# Designing an antibody Fv against a CDGSH-type iron-binding zinc finger

The target is a CDGSH-type iron-binding zinc finger from Actinomycetota. Its binding site is made mostly of loops, together with parts of strands and a short helix.

Target sequence: MIGPEESVTITAYPDGPLLVRGAAVIENSDGEPIPVSRRTVALCRCGLSTIKPFCDGTHKASGFRTDV

Starting Fv: VH: QVQLVQSGAEVKKPGSSVKVSCKASGGSINDYLISWVRQAPGQGLEWMGWIVPIYSMTNYAQKFQGRVIITADESSNTAYMELNSLKSEDTAVYYCAKRNIYNPDYPSSDYIVALDIWGQGTMVTVSS VL: DIVLTQTPLSLPVSLGDQASISCRSSQSVEFGPGLYLFHWYLQKPGQSPKLLIYKVSNRFSGVPDRFSGSGSGTDFTLKISRVEAEDLGVYFCSQGSRDGTITFGAGTKLELK

Predicted complex (target, then binder):
Amino acid sequence: MIGPEESVTITAYPDGPLLVRGAAVIENSDGEPIPVSRRTVALCRCGLSTIKPFCDGTHKASGFRTDV
Amino acid sequence: QVQLVQSGAEVKKPGSSVKVSCKASGGSINDYLISWVRQAPGQGLEWMGWIVPIYSMTNYAQKFQGRVIITADESSNTAYMELNSLKSEDTAVYYCAKRNIYNPDYPSSDYIVALDIWGQGTMVTVSS
Amino acid sequence: DIVLTQTPLSLPVSLGDQASISCRSSQSVEFGPGLYLFHWYLQKPGQSPKLLIYKVSNRFSGVPDRFSGSGSGTDFTLKISRVEAEDLGVYFCSQGSRDGTITFGAGTKLELK
């Protein structure tokens, strides 16, 4: 049975990051792959992460909201 | 309980290199940003750089750019700091310290965003 | 470059005194709206630094309520309402900037008169 591991999902987490699951490749602005050793990747939405494009938890530290 | 245990004291000659290890227990380095901070005898704290092992991402203080290399090995749960071209003014205690980063599989409701756990320190003495 | 200036550099006290330590930055260290990555650490003699206060005013786990932090913009203060012997050591302020760099103050040594 072909399962979800062959597809990529992107979940807009409320008040938090975009969660990327599946065989996605995250590239920098030059088109080069950024290595990631985790199945689920969290991408910054709050603009405050010090490790962009990845989430470092500053959305929680800042009280970032998506329902405003 | 998370702990960071560092390698033992080292005595080095000028012009050589040192590589200090920082092994985590009670947690995964893939959940951390690991900073390296040094303290010369009788002096304050000086940030050298950090690594985020899960993303293979590093940031170096300008003063150490080109002399410091920070790496991590997920299989041994260990971070490393290598300082090259040693001088006598590099004599210091070297600390690793960590903060959490976001883990989407085990999200926390509170991110302290500060260096909450520190290693015991590694004395590096550079003398001719 | 951001410079953190701590005053005083040495603070002699008697046990039971109130203590106040100032940290001033060369420019605003506001990381985001109302958010400062501004922290206080205590280094006791012969030990590693330990986190005391994070995000200006939040006490880290196990830190007694006699410690309090305040401030904004460029001016930050750590207060100890009644100094105990276990509070002696060197206090460092720190800030984290948007580019991911970390800066420490020079330290304030809290010591007995």

HC and LC mark the binder's heavy and light chains, each numbered sequentially, and residues without a chain label belong to the target. All structures and binding outcomes here are computed rather than measured. Each trial alters the parent, the best design up to that point.

## 1. HC D31N and HC Y102K

HC D31 forms a salt bridge with R38, while HC Y102 rests against P17, A42, C55, D56 and H59. Replacing them with asparagine and lysine is predicted to make the binder less potent than the parent. No reliable pose emerges. Losing the charge pair or the aromatic ring could be responsible, and the trial cannot separate the two.

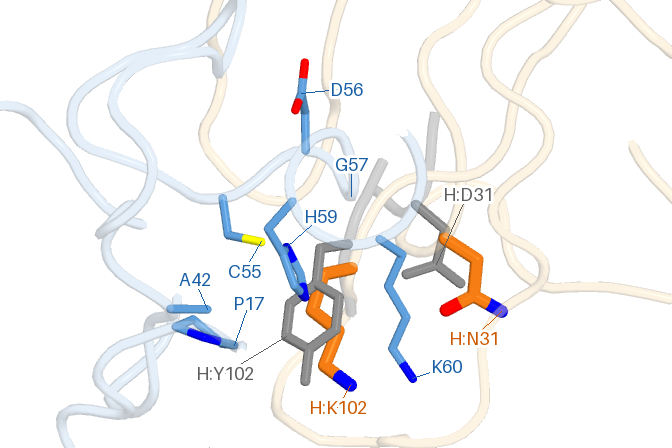
HC Y102K, made with HC D31N, near P17, A42, C55, D56 and H59, with old side chains gray, new ones orange and target residues blue. In every panel, a dashed line is a polar contact in that particular model; the description keeps to bonds found in a majority of the models.

## 2. HC Y55V

HC Y55, in CDR-H2, lies against hydrophobic V36, I51 and F54. Valine is modeled here, and it appears to leave binding about the same. It reaches only F54, which suggests that the ring's other contacts add little in this parent. The tyrosine stays.

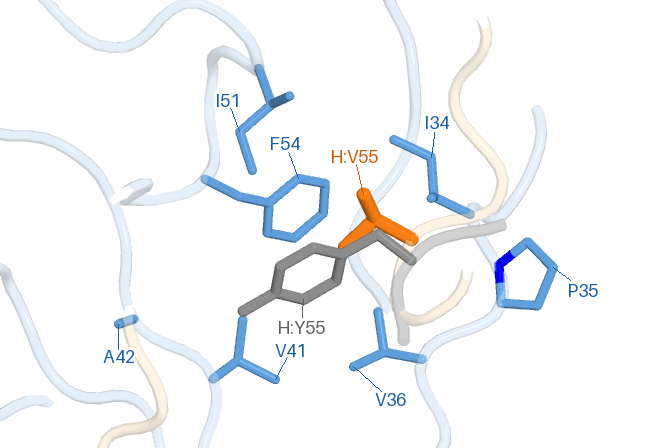
HC Y55V beside V36, I51 and F54.

## 3. HC Y111G and LC R98D

HC Y111 touches G57 and K60. LC R98 hydrogen-bonds to the G47 backbone and sits near the like-charged K52. Against the parent, the paired replacements likely lose on predicted binding. The complex has no dependable pose. Aspartate could in principle complement K52, but any benefit is hidden by the loss of the tyrosine, the arginine or both.

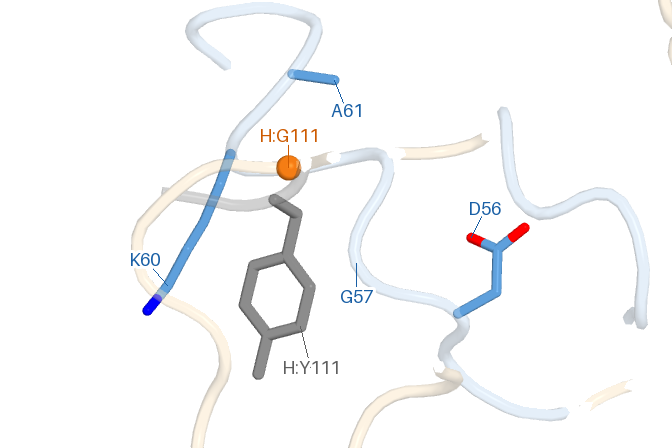
HC Y111G near D56, G57, K60 and A61.

## 4. HC V52L

HC V52, in CDR-H2, contacts I51. Leucine is predicted to make the binder less potent than the parent. The pose becomes uncertain, perhaps because there is too little room for a longer side chain.

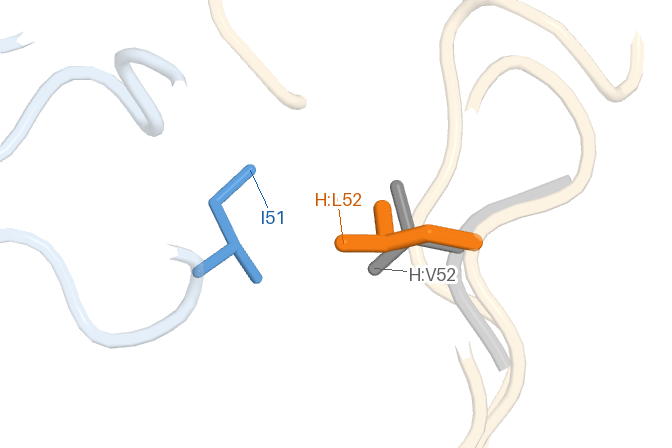
HC V52L next to I51.

## 5. HC Y102W

HC Y102, in CDR-H3, covers P17, A42, C55, D56 and H59. The modeled replacement is tryptophan, and it appears to enhance binding. The larger ring extends to Y13, L19 and G57 and hydrogen-bonds to H59, probably filling this partly hydrophobic surface better. HC P107 also reaches Y13, although HC Y111 loses G57 and K60. This design becomes the parent.

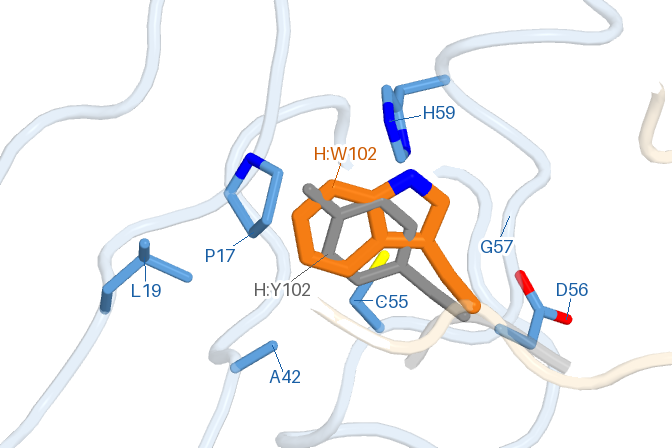
HC Y102W among P17, L19, A42, C55, G57 and H59.

## 6. HC I54V

HC I54, in CDR-H2, leans on R38. Against the parent, valine likely wins on predicted binding. It touches S37 and R38, and its backbone hydrogen-bonds to that of S37. Nearby, HC S56 gains a hydrogen bond to the P35 backbone. The shorter side chain seems to let the two loops draw closer, and it is carried forward.

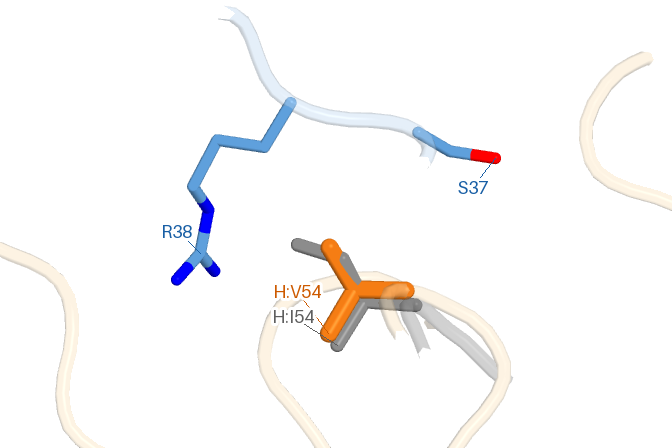
HC I54V beside S37 and R38.

## 7. LC L35I

LC L35, in CDR-L1, meets A61 and S62 on the target's helix. Isoleucine is expected to leave the binder less potent than the parent. It touches only S62, and despite some new CDR-H3 contacts, HC W102 loses L19 and its hydrogen bond to H59. Branching close to the backbone may suit this spot poorly.

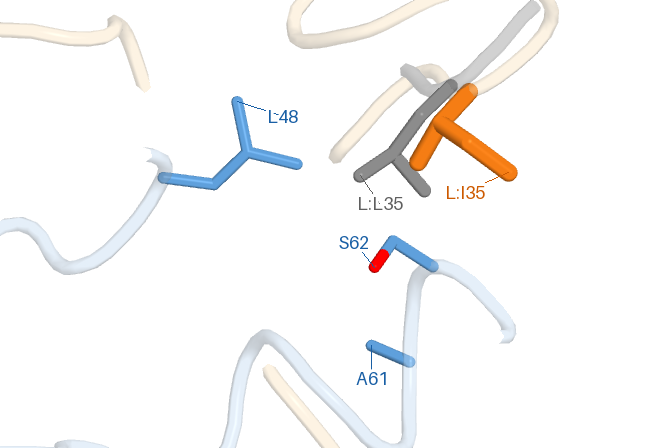
LC L35I near L48, A61 and S62.

## 8. HC N103M

HC N103, in CDR-H3, sits against R38. Methionine is modeled in its place, and it appears to impair binding severely. It makes no lasting target contact. HC I101 also loses I51, and the hydrogen bonds from the HC W102 backbone to R38 and from HC S56 to P35 disappear. The small polar asparagine may hold the loop in a shape that its neighbors depend on.

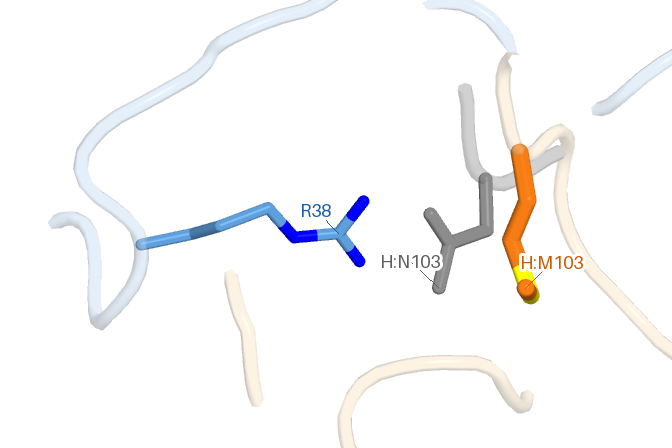
HC N103M near R38.

## 9. HC R99Y and LC L35M

HC R99 forms a salt bridge with D56 and hydrogen-bonds to its backbone, while LC L35 contacts A61 and S62. Against the parent, these replacements likely tie on predicted binding. Methionine keeps both helix contacts, tyrosine only grazes T50, and HC W102 gains a backbone hydrogen bond with D56. The salt bridge may be dispensable, though opposing effects could also cancel. Neither replacement is kept.

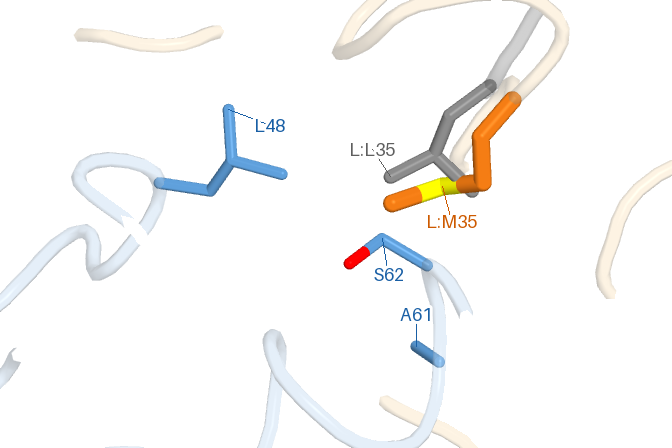
LC L35M near L48, A61 and S62.

## 10. HC V54D

HC V54 touches S37 and R38 and shares a backbone hydrogen bond with S37. Aspartate is predicted to make the binder less potent than the parent. It adds a salt bridge to R38 and another hydrogen bond to S37, but HC W102 loses L19 and its bond to H59, and HC P104 loses T40. The local gains may not repay the cost of shielding a charge from water and shifting CDR-H3.

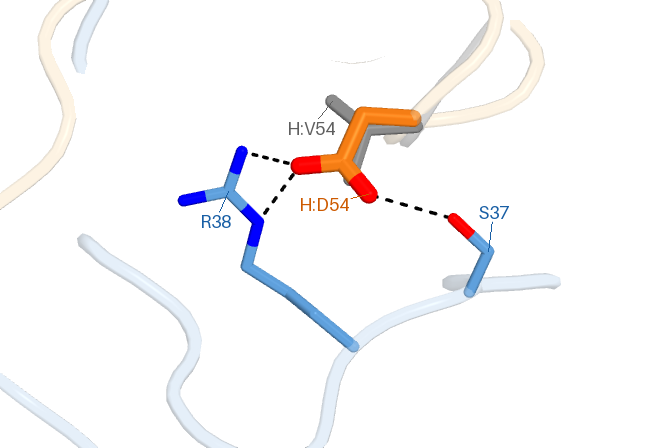
HC V54D beside S37 and R38.

## 11. HC Y55F

In this parent, HC Y55 contacts V36, I51 and F54 and also hydrogen-bonds to the A42 backbone. Phenylalanine is modeled here, and it appears to impair binding. The hydrophobic contacts remain, but the A42 bond goes, as do the links from HC S56 to P35 and the HC W102 hydrogen bond to H59. The hydroxyl may help position the ring. Valine ties without one, but in an earlier parent that lacks the A42 bond.

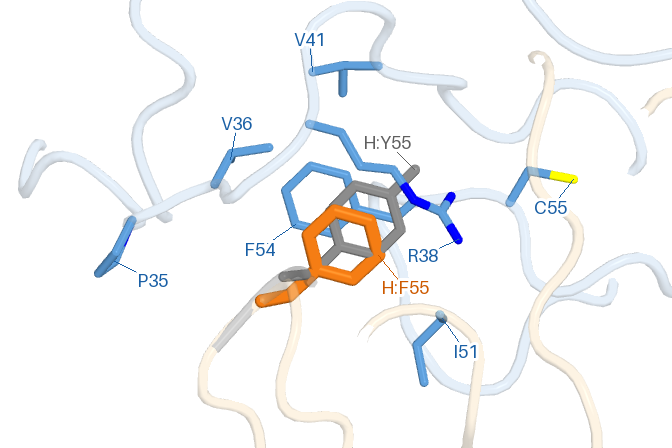
HC Y55F among P35, V36, I51 and F54.

## 12. LC G32A and LC L37Y

Both positions are in CDR-L1, where LC G32 just brushes L48 and LC L37 has no stable target contact. Against the parent, the pair likely wins on predicted binding. Alanine settles against L48, while tyrosine hydrogen-bonds to T58 and touches A61. Together these gains seem to outweigh the lost hydrogen bonds from LC K55 to A61 and LC R98 to G47. Both replacements are carried forward, their separate contributions unknown.

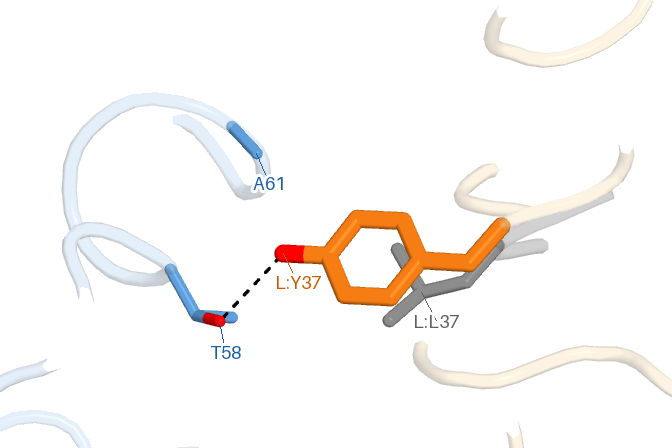
LC L37Y beside T58 and A61.

## 13. HC V113G

HC V113, in CDR-H3, has no persistent contact with the target. Glycine is predicted to make the binder more potent than the parent. It makes no contact either, but HC Y111 moves from K60 to D56 and G57, and HC R99 trades its hydrogen bond to the D56 backbone for one to T50. The effect is presumably indirect, with glycine letting the loop settle differently. This design becomes the parent.

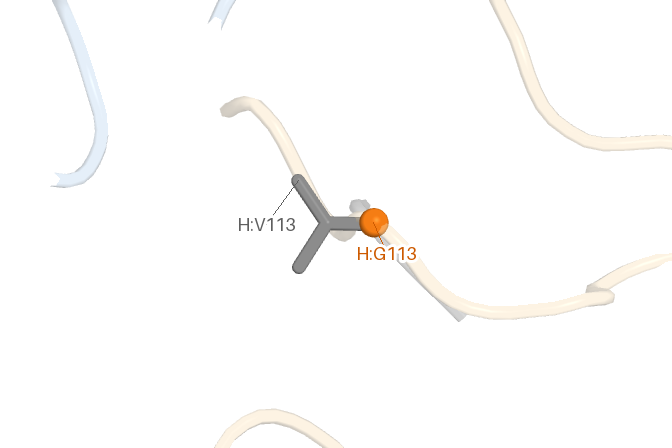
HC V113G, with no target residue close enough to be drawn.

## 14. HC V52I

HC V52 rests on I51. The modeled replacement is isoleucine, and it appears to impair binding. The I51 contact survives, but HC Y55 loses its hydrogen bond to A42. As with leucine, the extra bulk may crowd a tight spot.

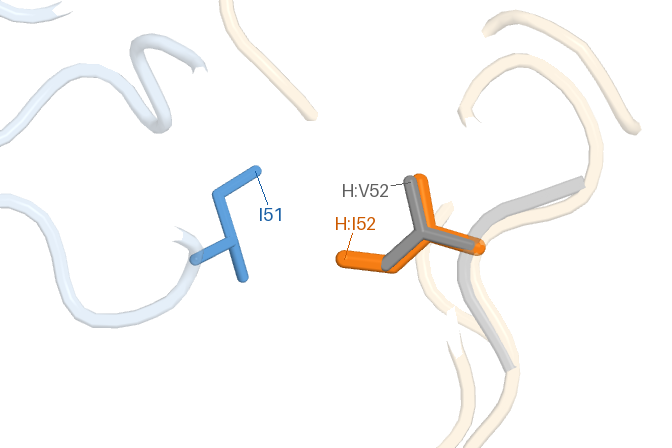
HC V52I next to I51.

## 15. HC W50N

HC W50, in CDR-H2, also contacts I51. Against the parent, asparagine likely ties on predicted binding. It has no stable target contact, while HC R99 gains a salt bridge with D56. That gain may compensate, or the other residues around I51 may suffice. The tryptophan stays.

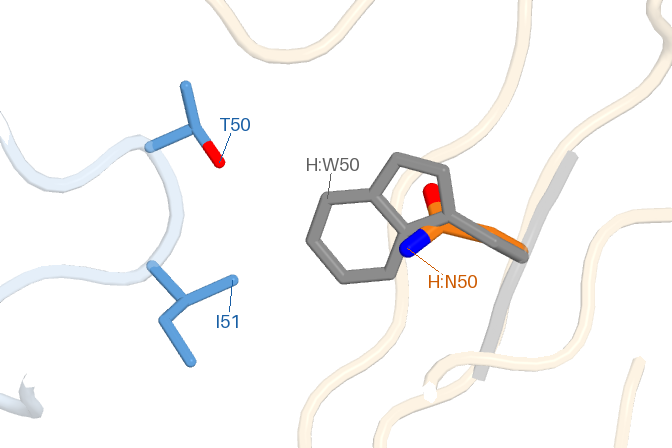
HC W50N near T50 and I51.

## 16. HC Y55W

HC Y55 lies against V36, I51 and F54 and hydrogen-bonds to the A42 backbone. Tryptophan is expected to make the binder less potent than the parent. It keeps V36 and F54 and reaches R38 and V41, but loses I51 and the A42 bond. HC S56 also loses its hydrogen bond to P35. Like phenylalanine, this ring lacks the hydroxyl and seems to sit less well, so tyrosine stays.

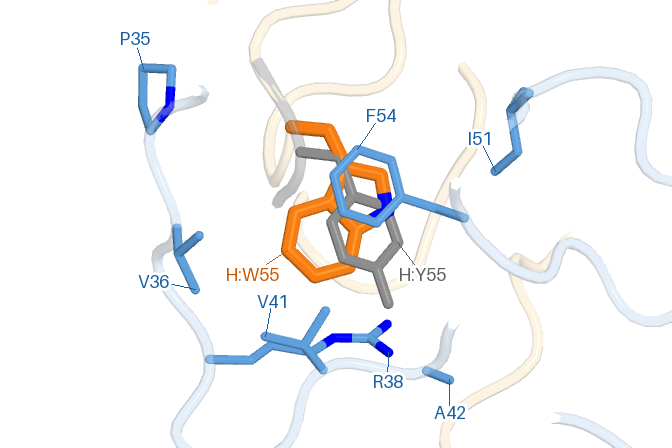
HC Y55W among V36, R38, V41, A42, I51 and F54.

## The final design

The best design comes from trial 13 and carries HC I54V, HC Y102W, HC V113G, LC G32A and LC L37Y. It is predicted to bind far better than the starting Fv, with a confidently modeled interface.

Final Fv: VH: QVQLVQSGAEVKKPGSSVKVSCKASGGSINDYLISWVRQAPGQGLEWMGWIVPVYSMTNYAQKFQGRVIITADESSNTAYMELNSLKSEDTAVYYCAKRNIWNPDYPSSDYIGALDIWGQGTMVTVSS VL: DIVLTQTPLSLPVSLGDQASISCRSSQSVEFAPGLYYFHWYLQKPGQSPKLLIYKVSNRFSGVPDRFSGSGSGTDFTLKISRVEAEDLGVYFCSQGSRDGTITFGAGTKLELK

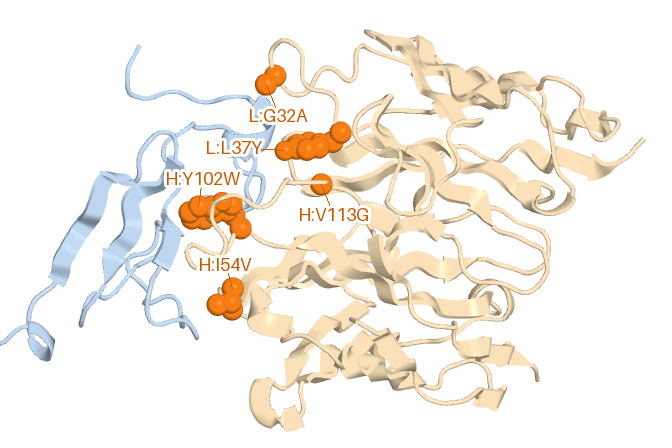
The final complex, with the target pale blue, the binder pale orange and side chains that differ from the start as orange spheres.

## What the target wants

The predictions favor a large aromatic at HC 102, with tryptophan spanning the surface from Y13 and L19 to C55 and H59. Beside it, asparagine at HC 103 is strongly preferred to methionine, and glycine at HC 113 seems to help the loop indirectly.

In CDR-H2, they favor compact valines at HC 52, against I51, and HC 54, against S37 and R38. Tyrosine is the preferred ring at HC 55, where it meets V36, I51 and F54 and bonds to A42. In CDR-L1, they favor LC A32 and LC Y37 as a pair, reaching L48 and the helix. HC W50 and possibly HC R99 look more tolerant of change, while HC D31, HC Y111 and LC R98 are altered only in losing pairs, so their individual roles remain open.

The models argue against extra bulk at HC 52, aspartate at HC 54, phenylalanine or tryptophan at HC 55, and isoleucine at LC 35. Even a new salt bridge can come with weaker predicted binding when the contacts around HC W102 slip.